# Mutating a minibinder against serine acetyltransferase

The target was bacterial serine acetyltransferase.

Target sequence: MRLHSPELLWQWSRDLLRRGWKLPARIVKTVNFTLHKCLLPAEAEVGEGVILEHYALGIVMHPQVRIGKRCRIYHHVTLAAETWIGSPHFITLEDDVTIGAHCIVVARPNTPLTVGQKSVLGAGSVLTKSIPPFEIWAGNPARKIGNVSHPS

Starting minibinder sequence: SHMLDERKEDFRELVEEMSPKQRRAGRPQYDEVVRKIEEAEEVEGKDEELVEEELEEVAEALLRLAMVYMANANN

Structure prediction before any mutation:
């Protein structure tokens, strides 16, 4: 099977891992990296409708991530956690979150970080703290710069 | 290169996990991985674009072998 989409290869790797196929999942991750230059962990929990813009070019994620439905993640985004696989510590993007290009999201060691639903992290930002829902943050370090309008 | 070394490690580990039946079923895919690794080794250090292309082929060949492993697992 030839998959031209980093999202589909990522989904396949996650499905294989959940079925106990560790080596095949790792090999699919390697194919995804080789073709699209992204490092997408099979360990992640990922909701439906997630879009990795620009074929996920340069996206790197730690295995301890949870990504809600319909999140949009742009190219060259890093989600960095210092923790171990299986720990209770996650970087969590809730539903409908947008992470702009070239953002670095850095959780403190063994500390969770949550980007609340429908929030937006502006391009080029460095985020070290959680974001409440419906907010727009930007900068290095990222700070609140506005609110998302929200019927829900 | 470190990337080719990683592919060789994946290959060794995959073959180690395969039963004799799986190894027989996957002989063509095994031979393909060996050939692609040899081809990647021949261009290593000569042309960066060619090495990258060969590494893609090694990864795809490994995936084909892994599919045989999965298809013939469990009895």
């Amino acid at each position: 099977m030839r998959l031209h989409s980093p999202e589909l290869l990522w989904q396949w790797s996650r499905d294989l891992l959940r079925r106990g196929w560790k080596l095949p999942a790792r090999i699919v991750k390697t194919v995804n990296f080789t073709l699209h230059k992204c490092l997408l962990p099979a360990e992640a929990e990922v909701g439906e409708g997630v879009i990795l813009e620009h074929y996920a070019l340069g996206i790197v994620m730690h295995p301890q991530v949870r990504i809600g439905k319909r999140c949009r993640i742009y190219h060259h985004v890093t989600l960095a956690a210092e923790t171990w696989i299986g720990s209770p510590h996650f970087i969590t993007l809730e539903d409908d979150v947008t992470i702009g290009a070239h953002c670095i999201v850095v959780a403190r060691p063994n500390t969770p970080l949550t980007v609340g639903q429908k929030s937006v992290l502006g391009a080029g930002s460095v985020l070290t703290k959680s974001i409440p829902p419906f907010e727009i943050w930007a900068g290095n370090p990222a700070r609140k710069i506005g609110n998302v309008s929200h019927p829900s | 290169s470190h990337m080719l070394d990683e592919r060789k490690e994946d290959f060794r580990e995959l073959v180690e996990e395969m039963s004799p039946k799986q190894r027989r079923a996957g002989r063509p895919q095994y031979d393909e991985v060996v050939r692609k690794i040899e081809e990647a080794e021949e261009v290593e250090g000569k042309d960066e674009e060619l090495v990258e292309e060969e590494l893609e082929e090694v990864a795809e060949a490994l995936l084909r072998l892994a599919m045989v492993y999965m298809a013939n697992a469990n009895n």

All structures and binding effects described here were predicted by computation, not measured in experiments.

## 1. L63Y

The binder mutation L63Y was predicted to be strongly deleterious. In helix 3, L63 had rested against target W12, I27 and V31, a hydrophobic patch well suited to leucine. Tyrosine kept W12 but traded I27 and V31 for target M1, L3 and V28, suggesting that its larger, hydroxyl-tipped ring could not occupy the same space. New contacts from binder E17 to target L23 and binder A66 to target I27 did not compensate. The starting sequence remained the working design.

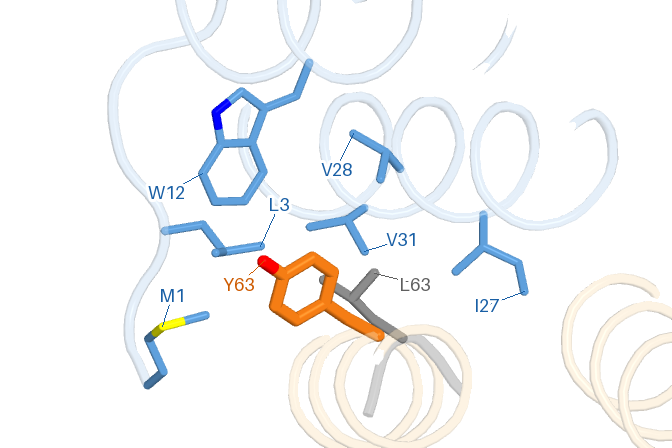
L63Y with target M1, L3, W12, I27, V28 and V31; in close-ups the old side chain is gray, the new one orange and the target's residues blue. Only one of the repeated predictions is pictured each time, with dashes for its possible hydrogen bonds; the text follows the consensus of the predictions, so the two can differ.

## 2. D10L

In helix 1, D10L was predicted to be beneficial. The aspartate had formed a salt bridge with target R26, whereas leucine lay against both R26 and its neighbor I27. An arginine offers a nonpolar stalk as well as a charged tip, and covering this greasy surface was probably worth more than the ion pair. Binder R7 also gained a hydrogen bond to target T34, and binder E17 met target L23. The mutant became the working design.

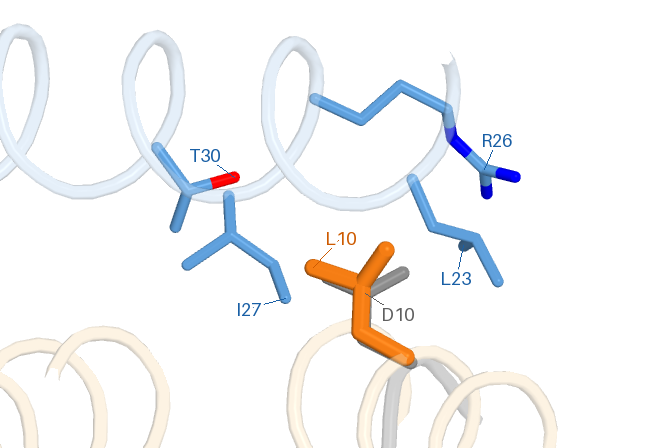
D10L with target L23, R26, I27 and T30.

## 3. E13Y

A strongly deleterious effect was predicted for E13Y, one turn farther along helix 1. The glutamate had leaned on target L23 and formed a salt bridge with target R26. The mutant could not be placed reliably on the target, so its contacts offered no explanation, although a rigid ring may have been hard to accommodate here. E13 was retained.

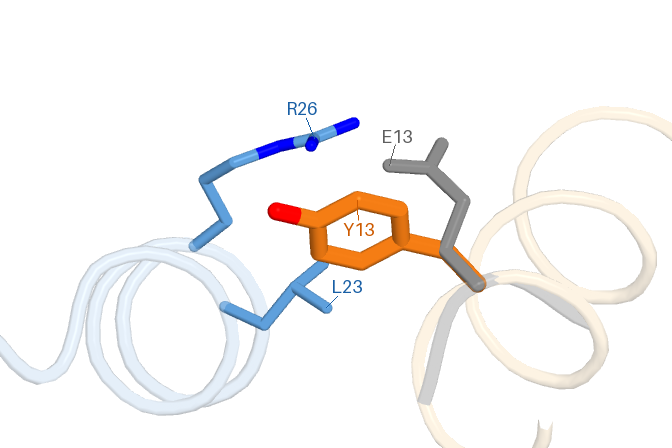
E13Y laid onto the earlier design's pose, with target L23 and R26.

## 4. M67I

M67I, in helix 3, was predicted to be neutral. Methionine had only grazed target W12, and isoleucine did the same. Exchanging one hydrophobic side chain for another at so marginal a contact apparently mattered little, and the working design kept M67.

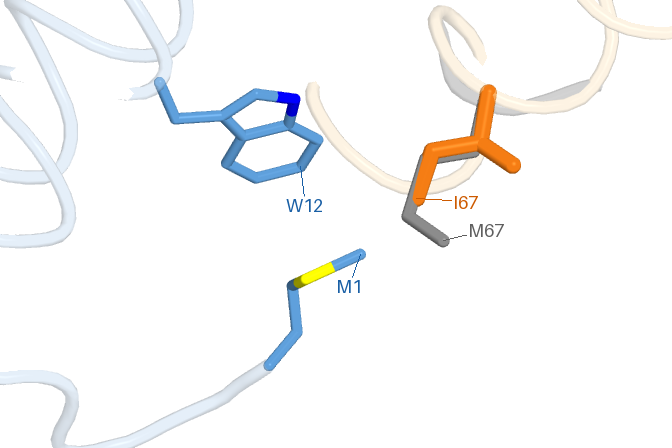
M67I with target M1 and W12.

## 5. M70Q

The M70Q mutation was predicted to be strongly deleterious. Near the end of helix 3, M70 had nestled among target L16, W21 and P24. Glutamine still reached L16 and W21 but lost P24. Although similar to methionine in length, it ends in a polar amide, which probably suited these largely nonpolar neighbors poorly. Binder L62 and M67 gained contacts with target I27 and W12, respectively, without rescuing the mutant, and it was discarded.

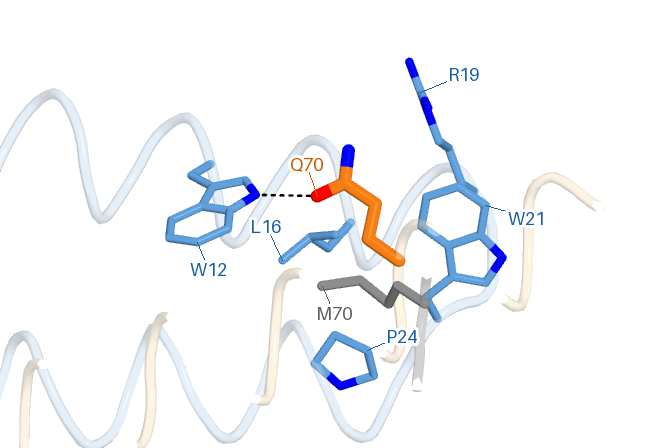
M70Q with target W12, L16, R19, W21 and P24.

## 6. E60I

E60I was predicted to be beneficial. The helix 3 glutamate had only brushed target L35, and isoleucine made no persistent contact with the target, although binder E56 now settled against L35. These contacts did not clearly explain the gain. Removing a charge from the edge of a hydrophobic surface may have helped. The mutation was carried forward, giving the working design D10L/E60I.

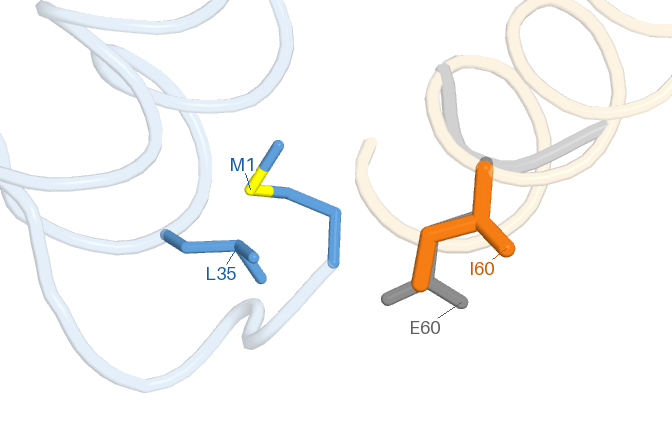
E60I with target M1 and L35.

## 7. E17Q

For E17Q, in helix 1, the predicted effect was neutral. The glutamate had lain against target L23, while glutamine made only a glancing contact with it. Leucine offers no partner for a charge, so replacing the carboxylate with an amide presumably sacrificed little. The working design was unchanged.

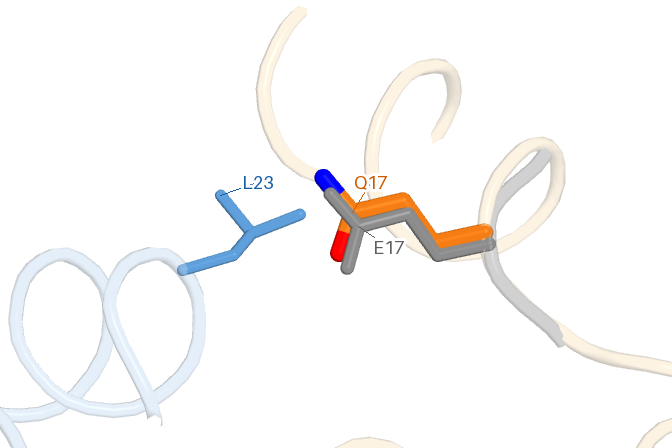
E17Q with target L23.

## 8. M70P

Proline at binder position 70, M70P, was predicted to be strongly deleterious. Where methionine had engaged target L16, W21 and P24, the mutant gave no dependable binding arrangement to inspect. Proline is nonpolar, but it lacks the backbone NH needed for helical hydrogen bonding and may have distorted the end of helix 3. The mutation was not kept.

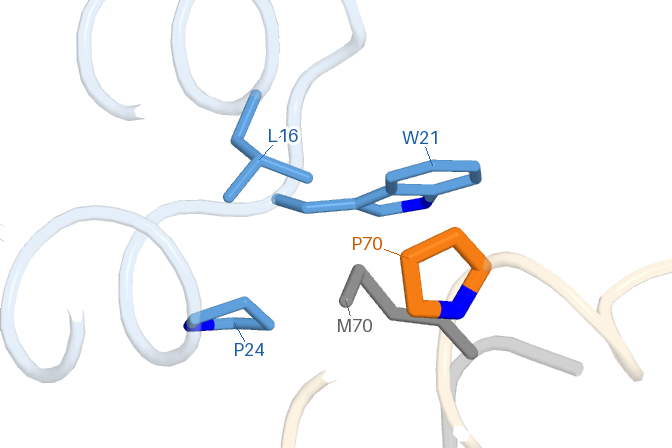
M70P with target L16, W21 and P24.

## 9. M70Q

M70Q, now made in the D10L/E60I background, was predicted to be deleterious, though less severely than before. Of methionine's partners, target L16, W21 and P24, glutamine held only W21. Binder A59 also lost its contact with target V31. Both glutamine mutants had thus let go of P24, which supported the idea that a polar amide sat poorly on this patch. M70 stayed.

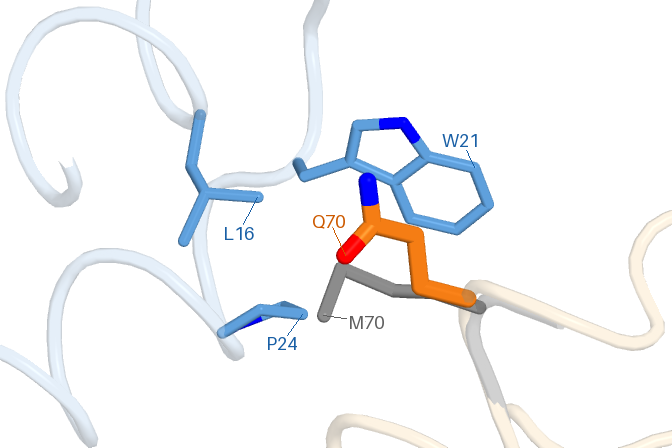
M70Q with target L16, W21 and P24.

## 10. M70V

M70V was predicted to be neutral. Valine, shorter than methionine, no longer reached target L16 but preserved the contacts with W21 and P24. Set beside glutamine and proline, it suggested that the position needed a nonpolar side chain that covered W21 and P24 without breaking the helix, and that reaching L16 was optional. With no gain from the change, the working design kept methionine.

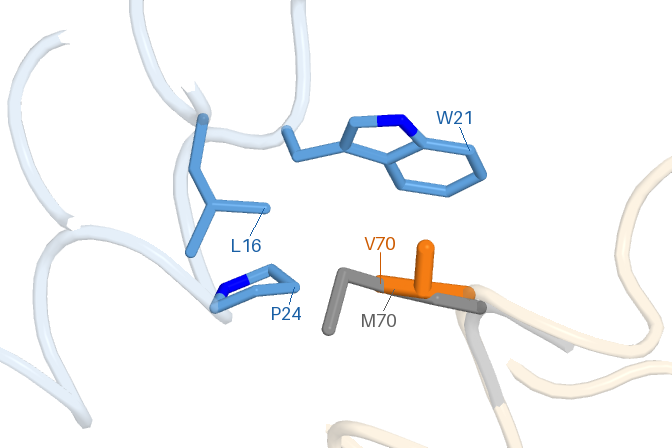
M70V with target L16, W21 and P24.

## 11. L10F

The L10F mutant was predicted to be strongly deleterious. In the working design, L10 fitted against target R26, I27 and T30, but with phenylalanine the position of the binder became uncertain. Hydrophobicity alone was evidently insufficient, perhaps because a broad, flat ring could not fit where leucine did. L10 was retained.

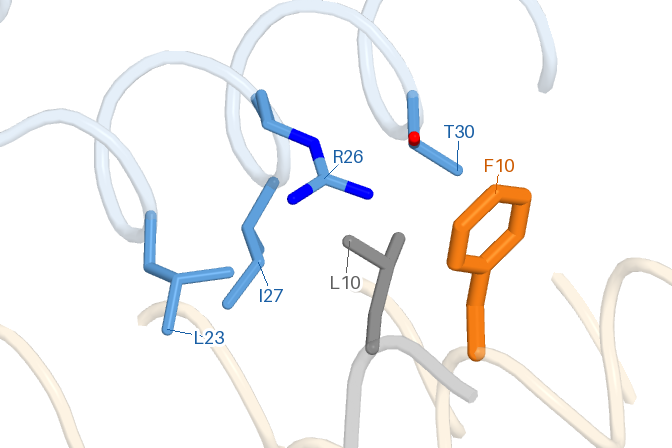
L10F laid onto the earlier design's pose, with target L23, R26, I27 and T30.

## 12. L63H

Like the earlier mutation at this helix 3 position, L63H was predicted to be strongly deleterious. Leucine had contacted target W12 and V31 in the working design, whereas histidine touched only W12. Tyrosine and histidine differ in size, yet both are planar, both carry polar atoms, and both lost V31. The site therefore seemed to prefer an aliphatic side chain able to span W12 and V31, and leucine was kept.

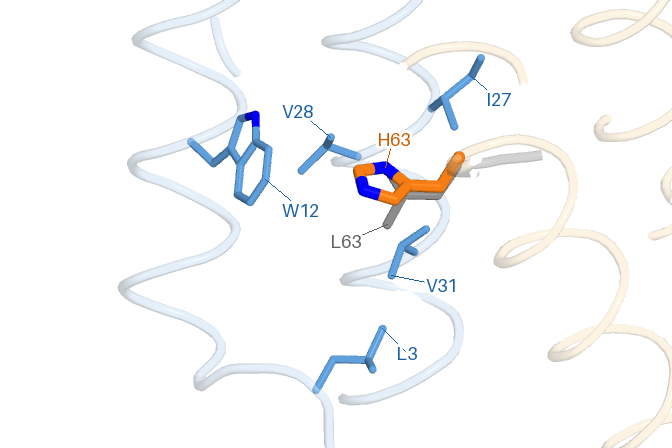
L63H with target L3, W12, I27, V28 and V31.

## 13. A73T

A73T, in the loop after helix 3, was predicted to be strongly deleterious. Alanine had sat against target W21. Threonine formed a hydrogen bond to it instead, and the binder shifted on the target.

In helix 1, binder R7 lost its contact with target T30 and its hydrogen bond to T34, resting against T34 instead and approaching the like charge of target K37. Binder L10 lost target R26 and picked up F33. The local hydrogen bond probably could not pay for this distant disruption, and the mutant was set aside.

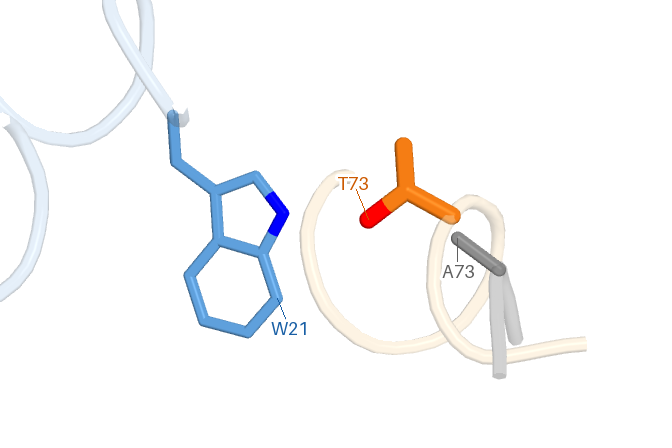
A73T with target W21.

## 14. E17A

The effect of E17A was predicted to be neutral. Shortening the helix 1 glutamate to alanine left only a faint contact with target L23. Together with E17Q, this implied that neither the charge nor the length of this side chain contributed much. The working design kept E17.

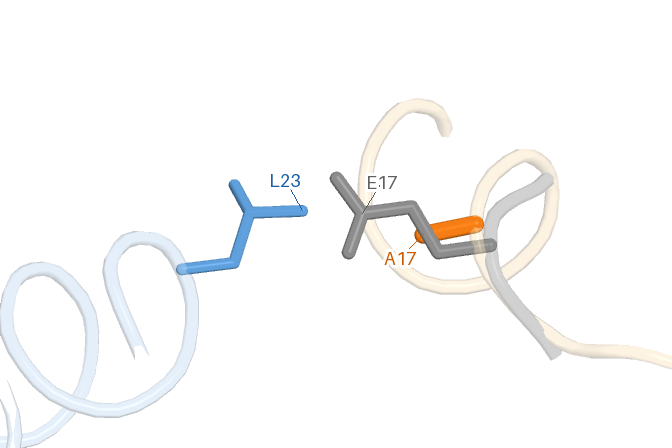
E17A with target L23.

## 15. R7Y

R7Y was predicted to be beneficial. In helix 1, arginine had contacted target T30 and hydrogen-bonded to T34. Tyrosine lay against both threonines, kept a hydrogen bond to T34 and added one to the backbone of T30, although binder E56 lost its contact with T34.

Threonine presents both a methyl group and a hydroxyl, so a ring bearing its own hydroxyl plausibly matched this mixed surface well. The mutation was adopted, making the working design R7Y/D10L/E60I.

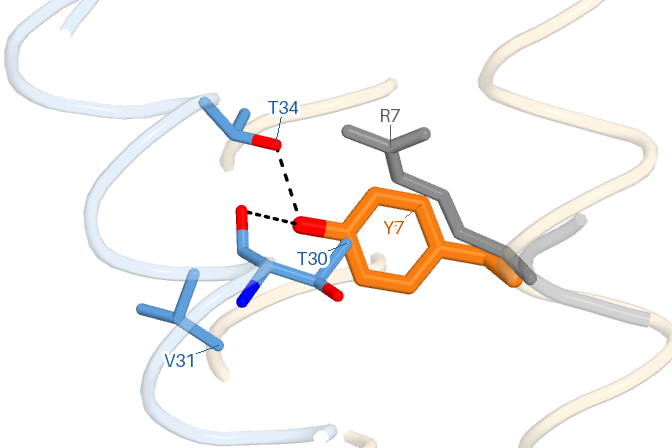
R7Y with target T30, V31 and T34.

## 16. M3Q

Near the start of helix 1, M3Q was predicted to be neutral. Glutamine preserved methionine's contact with target F33 and added a hydrogen bond to target T34. An amide must give up bonds to water to make such an interaction, which may explain why it brought no net gain. M3 was left in place.

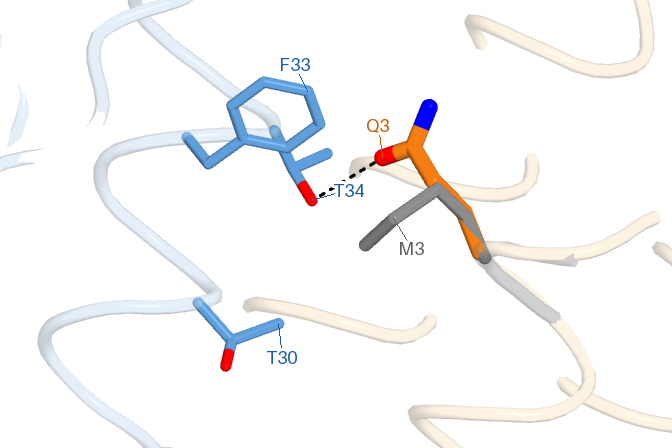
M3Q with target T30, F33 and T34.

## 17. L14F

A deleterious effect was predicted for L14F, in helix 1. Leucine had rested on target L23, and phenylalanine extended to P24 and I27 as well. The wider contact did not account for the outcome. The ring may have crowded a region that helix 3 of the binder also approached, and the working design kept L14.

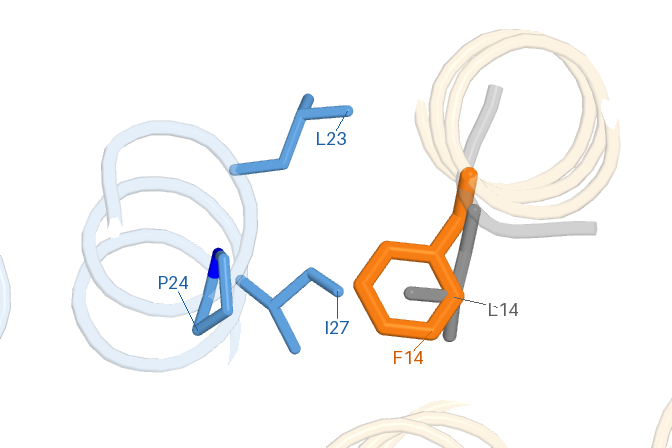
L14F with target L23, P24 and I27.

## 18. L10M

L10M was predicted to be neutral. Methionine maintained leucine's contacts with target R26, I27 and T30 and also reached L23. Meanwhile, binder E17 lost L23 and binder E6 gained a salt bridge with R26. Compared with aspartate and phenylalanine, both leucine and methionine seemed to offer what this position needed, a nonpolar chain without a rigid ring. Leucine was retained.

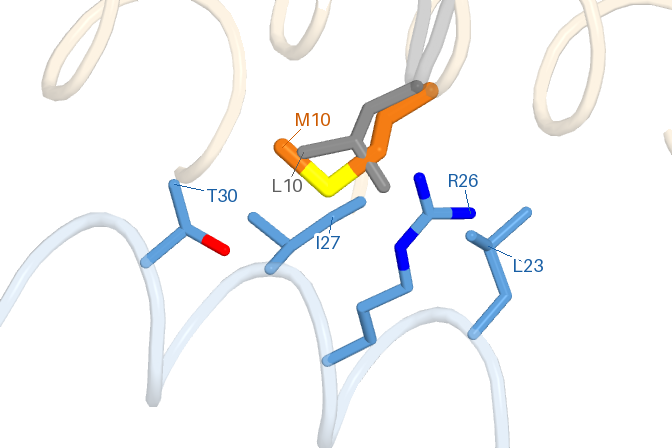
L10M with target L23, R26, I27 and T30.

## 19. E13M

The prediction for E13M was neutral. Methionine kept the glutamate's contact with target L23 but could not form its salt bridge with R26, which paired with binder E6 instead. The charge at position 13 was thus dispensable, at least when another acid could step in. This suggested that the result for E13Y owed more to the ring than to the lost charge. E13 was kept.

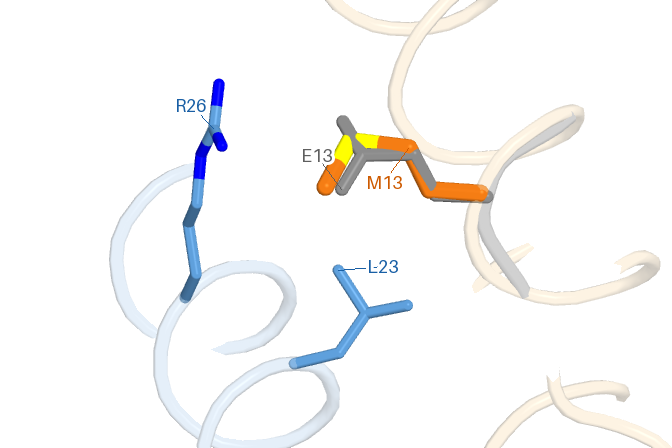
E13M with target L23 and R26.

## The final design

The best design overall was R7Y/D10L/E60I, which was predicted to bind far better than the starting minibinder and had a confidently modelled interface.

Final sequence: SHMLDEYKELFRELVEEMSPKQRRAGRPQYDEVVRKIEEAEEVEGKDEELVEEELEEVAIALLRLAMVYMANANN

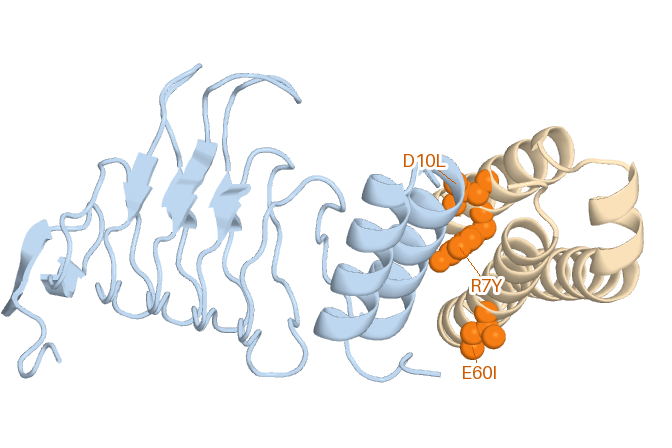
The whole final complex, with the target in pale blue, the binder in pale orange and the side chains that differ from the start as orange spheres.

## What the target wants from a binder

The predictions favored a largely hydrophobic interface built from binder helices 1 and 3. On helix 1, they favored tyrosine at position 7 for packing and hydrogen bonding with target T30 and T34, leucine or methionine at position 10 against target R26, I27 and T30, and leucine at position 14 beside target L23.

On helix 3, they favored leucine at position 63 across target W12 and V31, and methionine or valine at position 70 over target W21 and P24, followed by a small alanine at loop position 73 against W21. Isoleucine was preferred to glutamate at position 60, and in the final model it contacted target L3. Binder Y69 on target W21 and P24, and the salt bridge from binder E52 to target K37, were present in both the starting and final models but went untested.

Binder positions 3, 17 and 67 tolerated the mutations tried, and position 13 accepted methionine. The predictions argued against the aromatic rings tried at positions 10, 13, 14 and 63, glutamine or proline at 70, and threonine at 73. Extra contacts or hydrogen bonds alone did not ensure a predicted gain, and side chains that matched both the shape and the polarity of their patch of the target appeared to fare best.